# Side-chain swaps in a minibinder for a ribonucleotide reductase activator

The target is the anaerobic ribonucleoside-triphosphate reductase-activating protein, which switches on an enzyme that makes DNA building blocks without oxygen.

Target sequence: MKIKLAGLVADSIVDGPGFRFTVFTQGCPHHCEGCHNPDTHDFNGGRYADCDRIIEKIKENKLTAGVTFSGGEPFCQPEPCAYMAKKLKDLGYHLMAFTGYTFEQLLDMSEKDKNVNNFLNLLDVIIDGKFILAQRSLELRYKGSKNQRTIDVKESIKQGRAVEIEI

The binder is a helical miniprotein of 83 residues.

Starting sequence: SSPRERLFLRFVLKHGTDLSDKEIDEFLEFVMNIFRTRARFGADKDPKIIFKKMLNTSSDEELEAYVQVLLKKFRKKLEAERQ

Modelled complex:
């Protein structure tokens, strides 16, 4: 199974609780004004990597608290992300994703795409919503802008609505 | 330096008593390299801004835990360099 990557960061303290292994996917349809990572927007950019090799790299880092999917838009590669998320969840990792979609948009997409559904249901937490420059704040935990939400995915699916938490 | 930066350094000194002054300086550079690597992919390209955001949005307990893990990683790096 291959995934198109922008990059990997083995030790991030800013992409979720503890030390995270962060997977930056390539390709983003959102085109947010003021995005500081425009190199991840081109769906023809980046390079393919073997998902199983990425998983082995994650396992080598014994102090990793969890894995975060970010970059461009992880939900634009739902099949390889779901594949990795399944194996990582079975290994006991806490899983997060940053997404420019809202939880409500992801629920709609999951009804039409089983890979979106599978990936979403494996995540513990998402940070949802587009980056909005006018709402940028450096006082926000993990979020880039005030409009974004920290969503408990399991509880939100159970209740059928976004359940916000603080982490 | 800010109060949060001073607190971070206090935890470094509290948990890094085995490190020389030179090794403490090397450790701080090791920490900044982690933020430099992350900054390549973030909305904030300045690693100092990312570091300050982490300091200001973390609890005291979280900062202490981060320092302990960072020191553990750094000690492994030093051990590998000594052979």
């Amino acid at each position: 199974m291959k995934i198109k990557l922008a990059g990997l960061v083995a030790d991030s303290i800013v992409d979720g609780p503890g030390f995270r292994f962060t997977v930056f996917t390539q390709g983003c349809p959102h085109h947010c004004e003021g995005c500081h990572n425009p190199d991840t927007h081109d769906f023809n950019g980046g390079r393919y990597a073997d998902c199983d090799r990425i998983i082995e790299k994650i396992k080598e880092n014994k102090l990793t608290a969890g894995v975060t999917f970010s970059g461009g838009e992880p939900f634009c590669q739902p099949e390889p992300c779901a594949y990795m998320a399944k194996k990582l969840k079975d290994l006991g990792y806490h899983l997060m994703a940053f997404t420019g979609y809202t939880f409500e948009q992801l629920l709609d997409m999951s009804e039409k795409d089983k890979n979106v559904n599978n990936f979403l249901n494996l995540l513990d937490v998402i940070i949802d919503g587009k980056f909005i420059l006018a709402q940028r704040s450096l006082e926000l935990r993990y979020k880039g802008s005030k409009n974004q939400r920290t969503i408990d995915v399991k509880e939100s699916i159970k209740q059928g609505r976004a359940v916000e938490i603080e982490i | 330096s800010s109060p949060r930066e001073r607190l971070f350094l206090r935890f470094v000194l509290k948990h890094g008593t085995d490190l020389s002054d030179k090794e403490i300086d090397e450790f701080l550079e090791f920490v900044m390299n982690i933020f430099r690597t992350r900054a390549r992919f973030g909305a904030d390209k300045d690693p100092k801004i990312i570091f300050k955001k982490m300091l200001n949005t973390s609890s005291d307990e979280e900062l202490e835990a981060y320092v302990q893990v960072l020191l553990k990683k750094f000690r492994k790096k030093l051990e590998a360099e000594r052979q």

The site on the target combines strand residues, including Ala6, Gly7, Val9, Asp11 and Phe24, with loops carrying Ile13 to Asp15, Phe19, His36, Asn37, Leu63 and Arg136 to Gly144. All structures and binding outcomes here are computed, not measured.

Each candidate is made from the best design so far, the working design, and its swaps carry forward only if predicted binding improves. Swapped residues always belong to the binder, and the partners they touch to the target.

## 1. Arg40Lys and Leu70Ala

Arg40, in helix 2, only grazes Asn37, while Leu70, in helix 4, rests on Phe19. With these swaps the binder's predicted affinity falls sharply. Lys40 gains a backbone hydrogen bond to Asn37, but Ala70 has no lasting contact. Losing hydrophobic cover on the target's Phe19 is the likely cost.

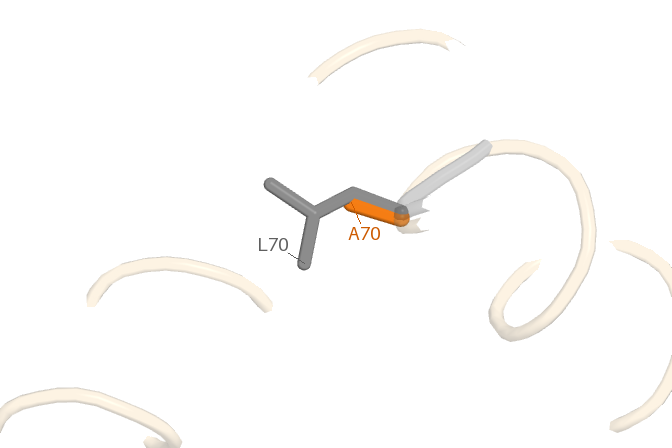
Leu70Ala, with the old binder laid onto the new pose, the old side chain gray and the new orange; target residues, otherwise blue, are too distant to draw. Each close-up shows one of several predicted models, with close polar atoms joined by dashes; the text goes by what most predictions agree on, which may be fewer bonds.

## 2. Lys45Ser and Val69Tyr

Lys45, in a loop, lies against His36 and hydrogen-bonds to its backbone; Val69, in helix 4, touches Phe19 and Leu63. Modelled binding shows a loss relative to the working design. Ser45 drops the hydrogen bond. Tyr69 bonds to Asp11 and Asn61, but the binder's Leu70 leaves Phe19, suggesting that the larger ring displaces its neighbor.

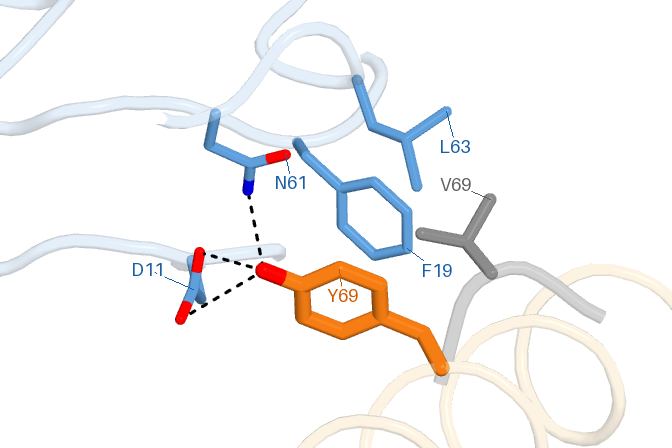
Val69Tyr with the target's Asp11, Phe19, Asn61 and Leu63.

## 3. Arg38Lys and Phe41Ala

In helix 2, Arg38 forms a salt bridge with Asp15 and leans on Val14 and Phe24, while Phe41 covers Gly7, Val9 and Phe24. Against the working design, the prediction is far worse. No reliable pose emerges. Alanine probably leaves the strand surface bare, and lysine may not reproduce arginine's broad, flat contact.

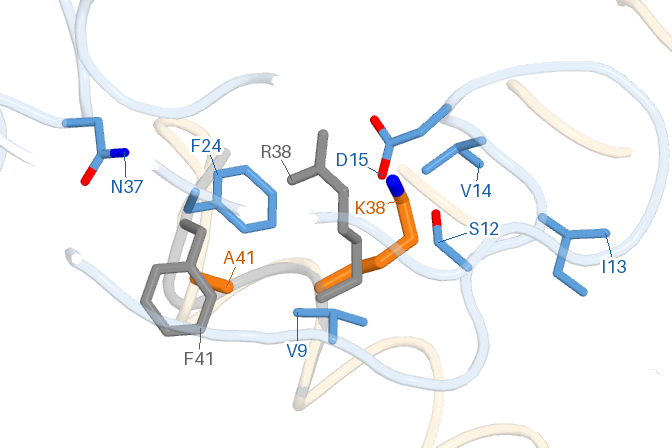
Arg38Lys and Phe41Ala laid onto the earlier pose, near target residues including Val9, Val14, Asp15 and Phe24.

## 4. Ile34Ala and Glu62Trp

Ile34, in helix 2, brushes Asp11, and Glu62, in helix 4, pairs with Arg141. The complex is predicted to be much looser, and its geometry is uncertain. Breaking the salt bridge while also trimming a hydrophobic side chain may be responsible.

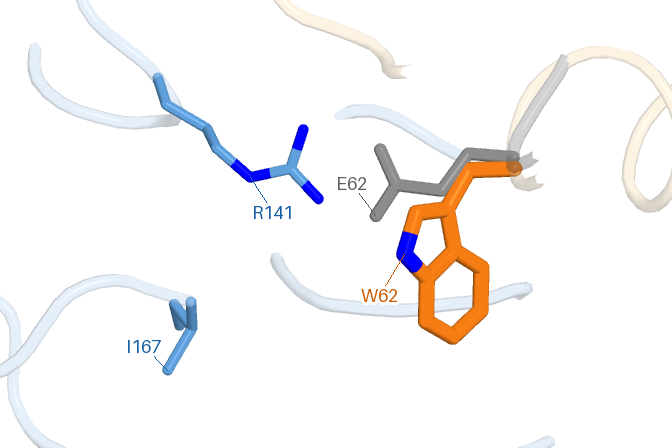
Glu62Trp laid onto the earlier pose, beside the target's Arg141 and Ile167.

## 5. Ile34Trp and Glu62Lys

Again the swaps replace Ile34, near Asp11, and Glu62, the partner of Arg141. With the binder modified this way, predicted affinity holds roughly steady, so neither is kept. Trp34 spreads over Val9, Asp11, Ser12 and Val14 and hydrogen-bonds to the Ala10 backbone, while Lys62 merely skims Tyr142. The new packing may offset the lost salt bridge.

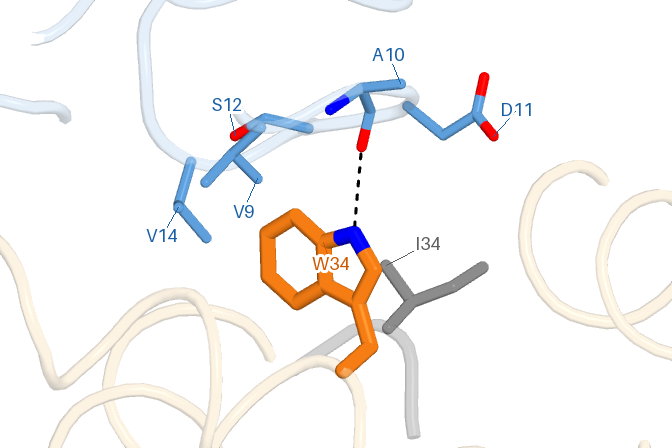
Ile34Trp with the target's Val9, Ala10, Asp11, Ser12 and Val14.

## 6. Met54Lys and Lys73Arg

Met54, in helix 3, touches Val14. Lys73, in helix 4, pairs with Asp11, bonds to Asn61 and lies along Phe19 and Leu63. Computed binding shows a large loss. Arg73 keeps Asp11 and Phe19 but loses the others. Lys54 bonds to the Ile13 backbone, yet a charge against hydrophobic Ile13 and Val14 is probably costly.

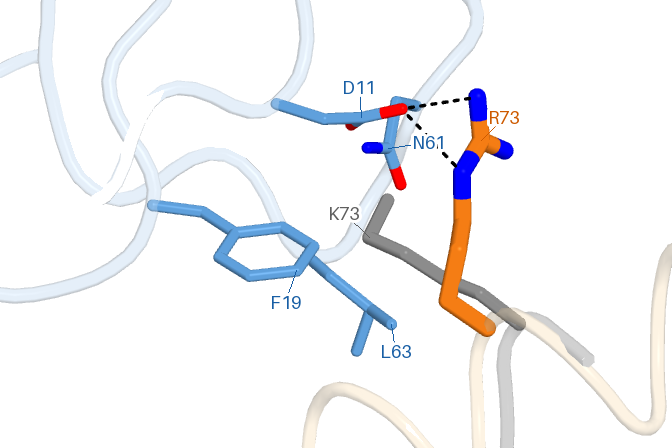
Lys73Arg with the target's Asp11, Phe19, Asn61 and Leu63.

## 7. Lys45Arg and Leu70Pro

Lys45 holds His36, and Leu70 meets Phe19. This candidate is predicted to bind far worse than the working design. Arg45 preserves the His36 contacts, whereas Pro70 loses touch with the target. Proline is the likelier culprit, since it also disrupts a helix's backbone hydrogen bonding.

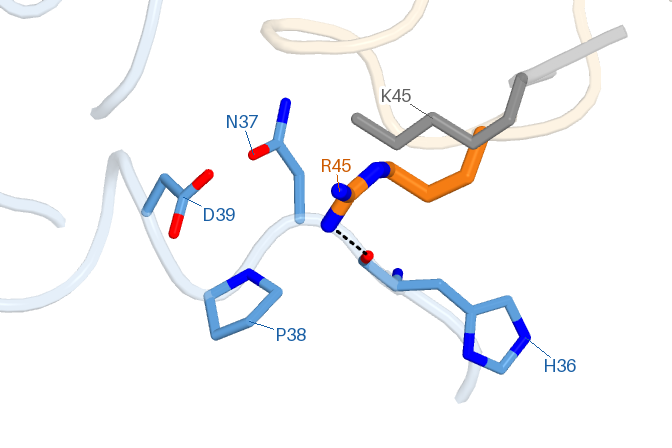
Lys45Arg with the target's His36, Asn37, Pro38 and Asp39.

## 8. Lys53Gln and Glu62Gln

Lys53, in helix 3, lies on Leu138 and bonds to the backbones of Leu140 and Lys143; Glu62 pairs with Arg141. The complex is expected to be much looser, with no dependable pose. Both charges engage the same target loop, so neutralizing them together may release it.

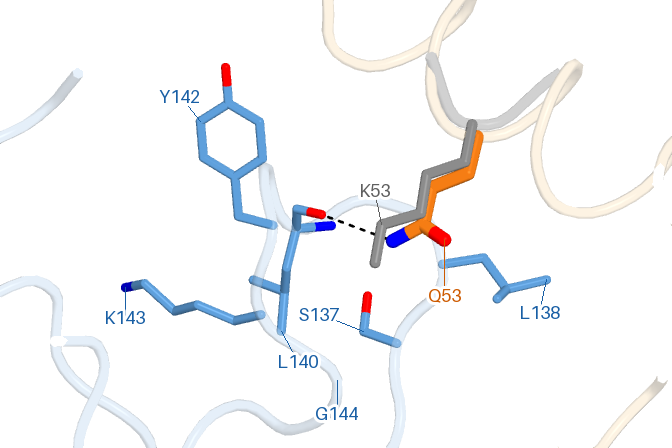
Lys53Gln with target residues including Leu138, Leu140 and Lys143.

## 9. Phe41Pro and Lys53Arg

Phe41 covers the target's strands, and Lys53 grips its Leu140 and Lys143 backbones. These swaps send predicted affinity steeply down. The binder shifts, Pro41 hardly reaches the target, and Arg53 bonds to the Ser137 backbone instead. The binder's Arg38 also loses packing against Val14 and Asp15, suggesting that helix 2 is unseated.

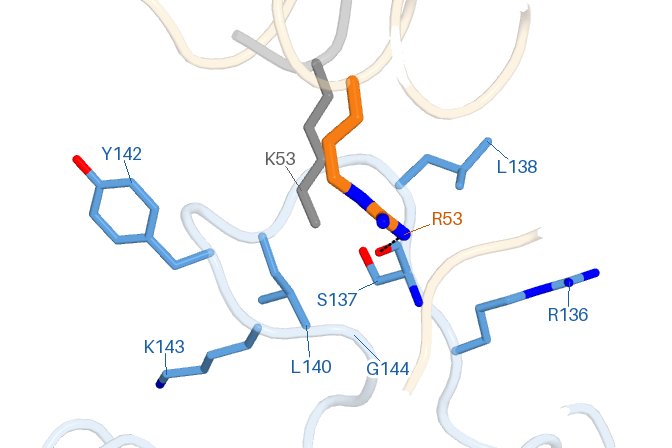
Lys53Arg with target residues including Ser137, Leu138, Leu140 and Lys143.

## 10. Lys45Tyr and Tyr66Leu

Lys45 contacts His36, while Tyr66, in helix 4, spans Ile13, Gly18 and Phe19. When binding is modelled, the result is a loss. Tyr45 finds no stable partner, and Leu66 retains only Ile13. Leucine may be too small to replace the ring here.

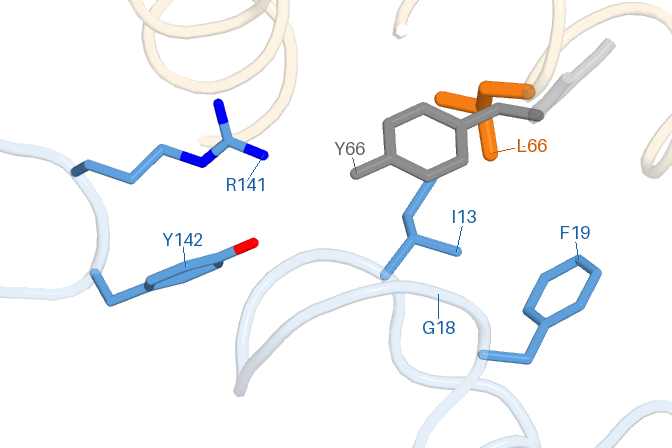
Tyr66Leu with target residues including Ile13, Gly18 and Phe19.

## 11. Val69Ala and Lys73Tyr

Val69 and Lys73 both touch Phe19 and Leu63, and the lysine also bonds to Asp11 and Asn61. The computed comparison comes out far worse. Ala69 reaches only Phe19, and Tyr73 touches Asp11 and Leu63 with no salt bridge. Thinner packing and the lost charge pair probably both contribute.

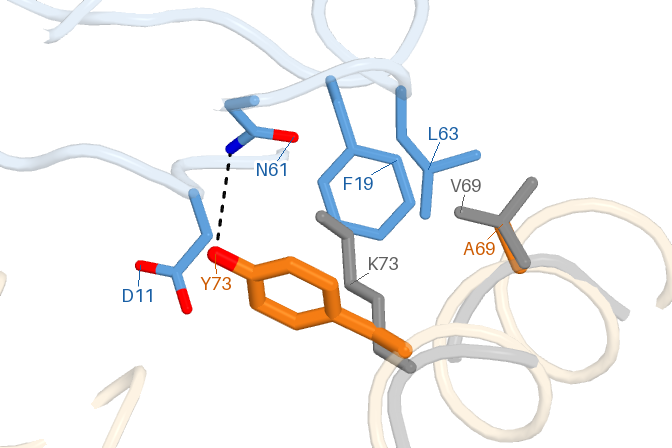
Lys73Tyr and Val69Ala with the target's Asp11, Phe19, Asn61 and Leu63.

## 12. Arg40Glu and Tyr66Trp

Arg40 sits at the fringe by Asn37, and Tyr66 covers Ile13, Gly18 and Phe19. The complex is predicted to be far looser. Without a trustworthy pose, contacts cannot tell us whether the charge reversal or the bigger ring is responsible.

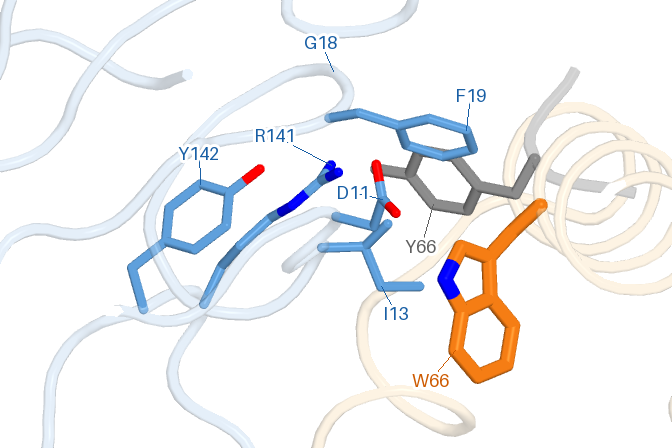
Tyr66Trp with target residues including Asp11, Ile13, Gly18 and Phe19.

## 13. Lys45Leu and Lys53Leu

Both lysines hydrogen-bond to the target's backbone, Lys45 at His36 and Lys53 at Leu140 and Lys143. With leucines in their place, predicted affinity drops sharply and no clear pose forms. Leucine's side chain cannot donate hydrogen bonds, and candidates 8 and 9 hint that this matters at position 53.

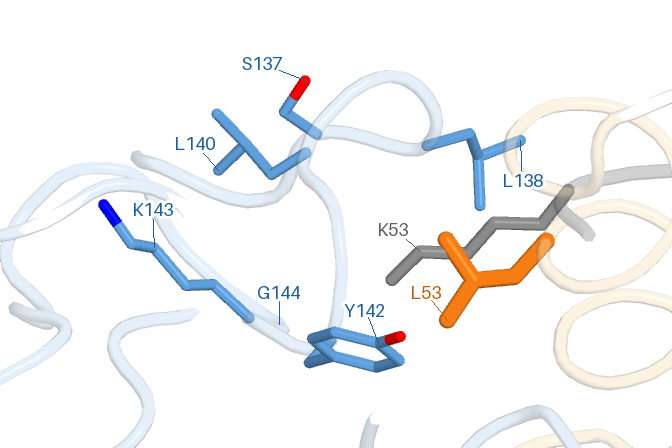
Lys53Leu with target residues including Leu138, Leu140 and Lys143.

## 14. Lys45Gly and Asn56Lys

Lys45 rests on His36, while Asn56, in helix 3, has no regular partner. Modelled binding shows a gain, and this candidate becomes the working design. Lys56 forms a salt bridge with Glu139. Gly45 makes no lasting contact, but the binder's Ala43 and Asp44 now reach Phe131. The charge pair, a more flexible loop, or both could explain the gain.

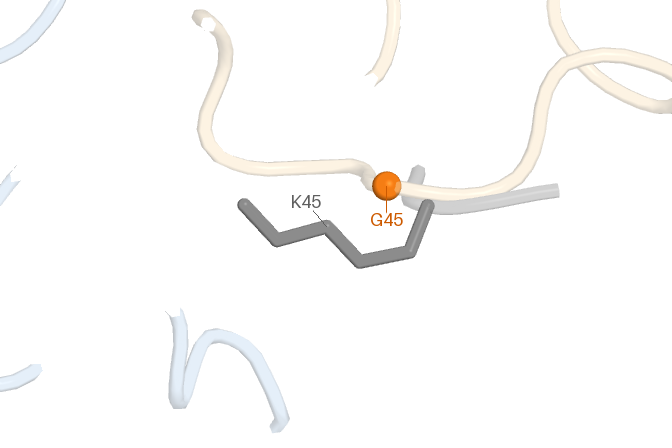
Lys45Gly, with the old binder laid onto the new pose and no target residue near enough to draw.

## 15. Ala65Gly and Val69Met

In helix 4, Ala65 grazes Phe19, and Val69 now touches Asp11, Phe19 and Leu63. Against the new working design, the prediction is far worse, with no convincing pose. Glycine may destabilize the helix, and methionine may fit poorly where compact valine sits.

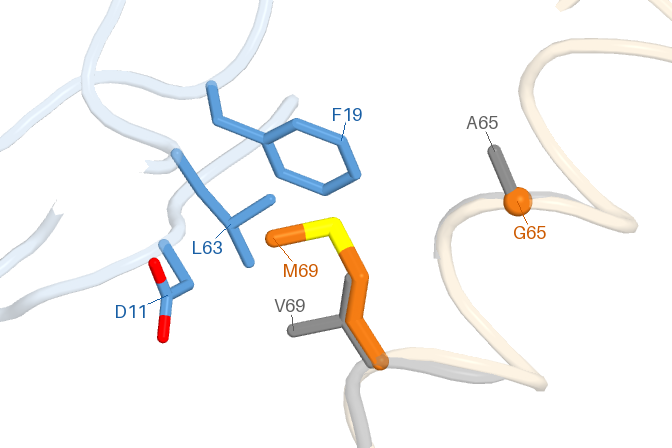
Val69Met and Ala65Gly laid onto the earlier pose, with the target's Asp11, Phe19 and Leu63.

## 16. Phe41Gln and Ile50Val

Phe41 now covers Ala6, Gly7, Val9 and Phe24, and Ile50, in helix 3, touches Val14. The complex is expected to be looser. Gln41 loses Val9, Val50 scarcely reaches Val14, and the binder's Asp44 loses its salt bridge with Arg136. A polar amide probably suits the nonpolar strand patch poorly.

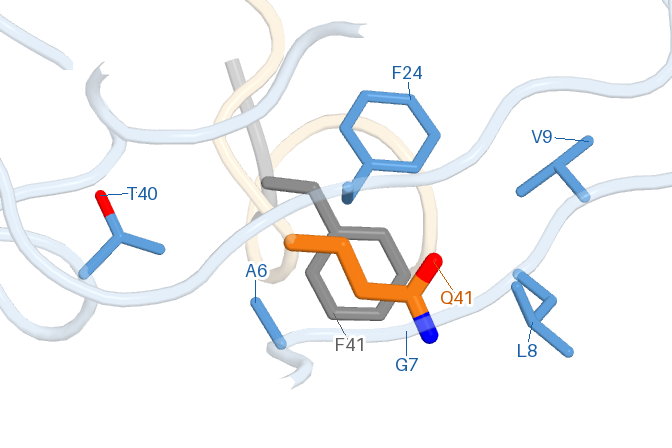
Phe41Gln with target residues including Ala6, Gly7, Val9 and Phe24.

## 17. Phe41Leu and Ile49Phe

Phe41 occupies that same patch, while Ile49, in helix 3, meets Arg136 and Leu138. With these swaps predicted affinity rises, and both join the working design. Phe49 extends its contacts to Ser137, and the binder's Asp46 gains a salt bridge with Arg136. Leu41 touches Ala6, Gly7 and Phe24, just as glutamine does, which suggests that nonpolar character matters. Neither swap is tested alone, however.

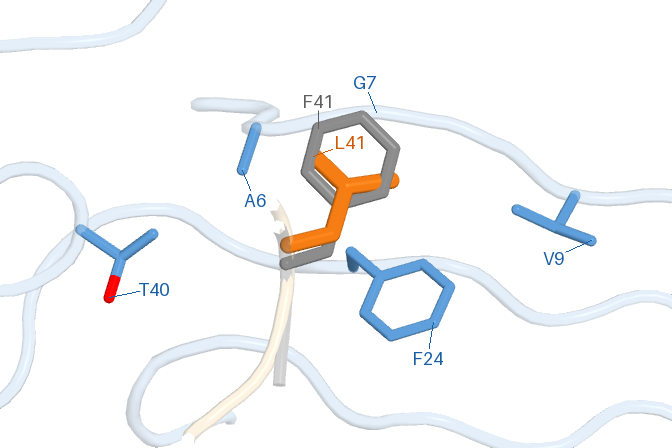
Phe41Leu with target residues including Ala6, Gly7, Val9 and Phe24.

## 18. Ile50Leu and Tyr66Trp

Ile50 now has no stable contact, and Tyr66 touches only Ile13. Computed binding is about level with the working design, which stays unchanged. Leu50 remains unengaged. Trp66 adds Phe19 and a hydrogen bond to the Asp11 backbone, but the binder's Arg38 loses Val14 and Phe24, perhaps cancelling the benefit. This tolerance for tryptophan casts suspicion on Arg40Glu in candidate 12, although the backgrounds differ.

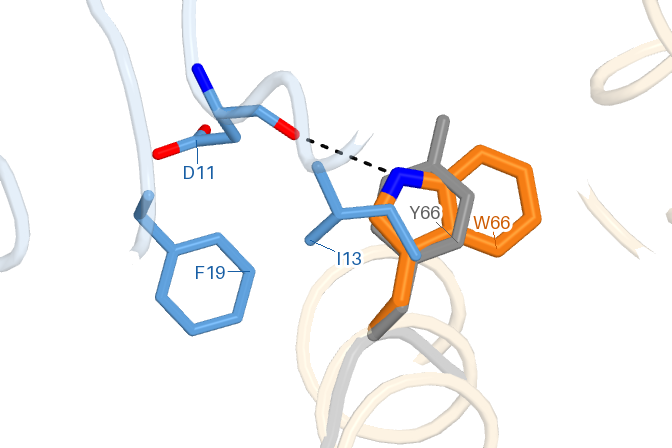
Tyr66Trp with the target's Asp11, Ile13 and Phe19.

## What this target wants

The best design is candidate 17, carrying Phe41Leu, Lys45Gly, Ile49Phe and Asn56Lys. It is predicted to bind far better than the start, with a confidently modelled interface.

Final sequence: SSPRERLFLRFVLKHGTDLSDKEIDEFLEFVMNIFRTRARLGADGDPKFIFKKMLKTSSDEELEAYVQVLLKKFRKKLEAERQ

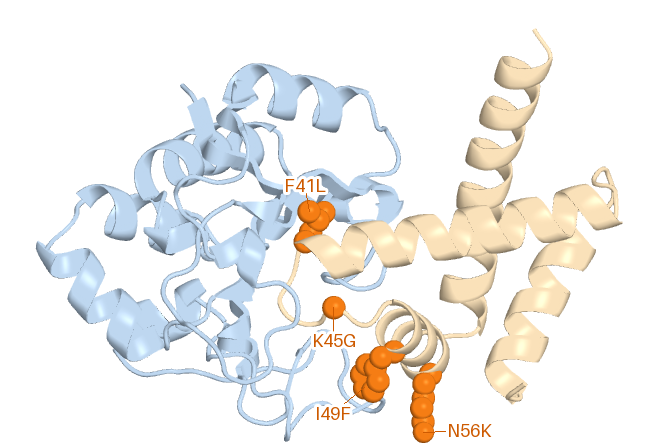
The final complex, target pale blue and binder pale orange, with side chains that differ from the start as orange spheres.

On binder helix 2, the predictions favor arginine at 38 for the target's Asp15, and a substantial nonpolar side chain at 41 over Ala6, Gly7 and Phe24. The following loop meets the target's His36 and Asn37 through its backbone, so glycine suffices at 45.

Along the target's Arg136 to Lys143 loop, they favor complementary charges: the binder's Asp44 and Asp46 for Arg136, Lys56 for Glu139, and Glu62 for Arg141. Phenylalanine at 49 supplies packing, and lysine at 53 bonds to the loop's backbone. Around the target's Ile13, Val14 and Phe19, they favor methionine at 54, an aromatic ring at 66, valine at 69 and leucine at 70, with lysine at 73 pairing with Asp11.

Because every swap comes paired, the warnings are inferences. The predictions discourage proline or glycine within the contacting helices, polar side chains on hydrophobic patches, shrinking those contacts to alanine, and giving up a salt bridge with nothing in return.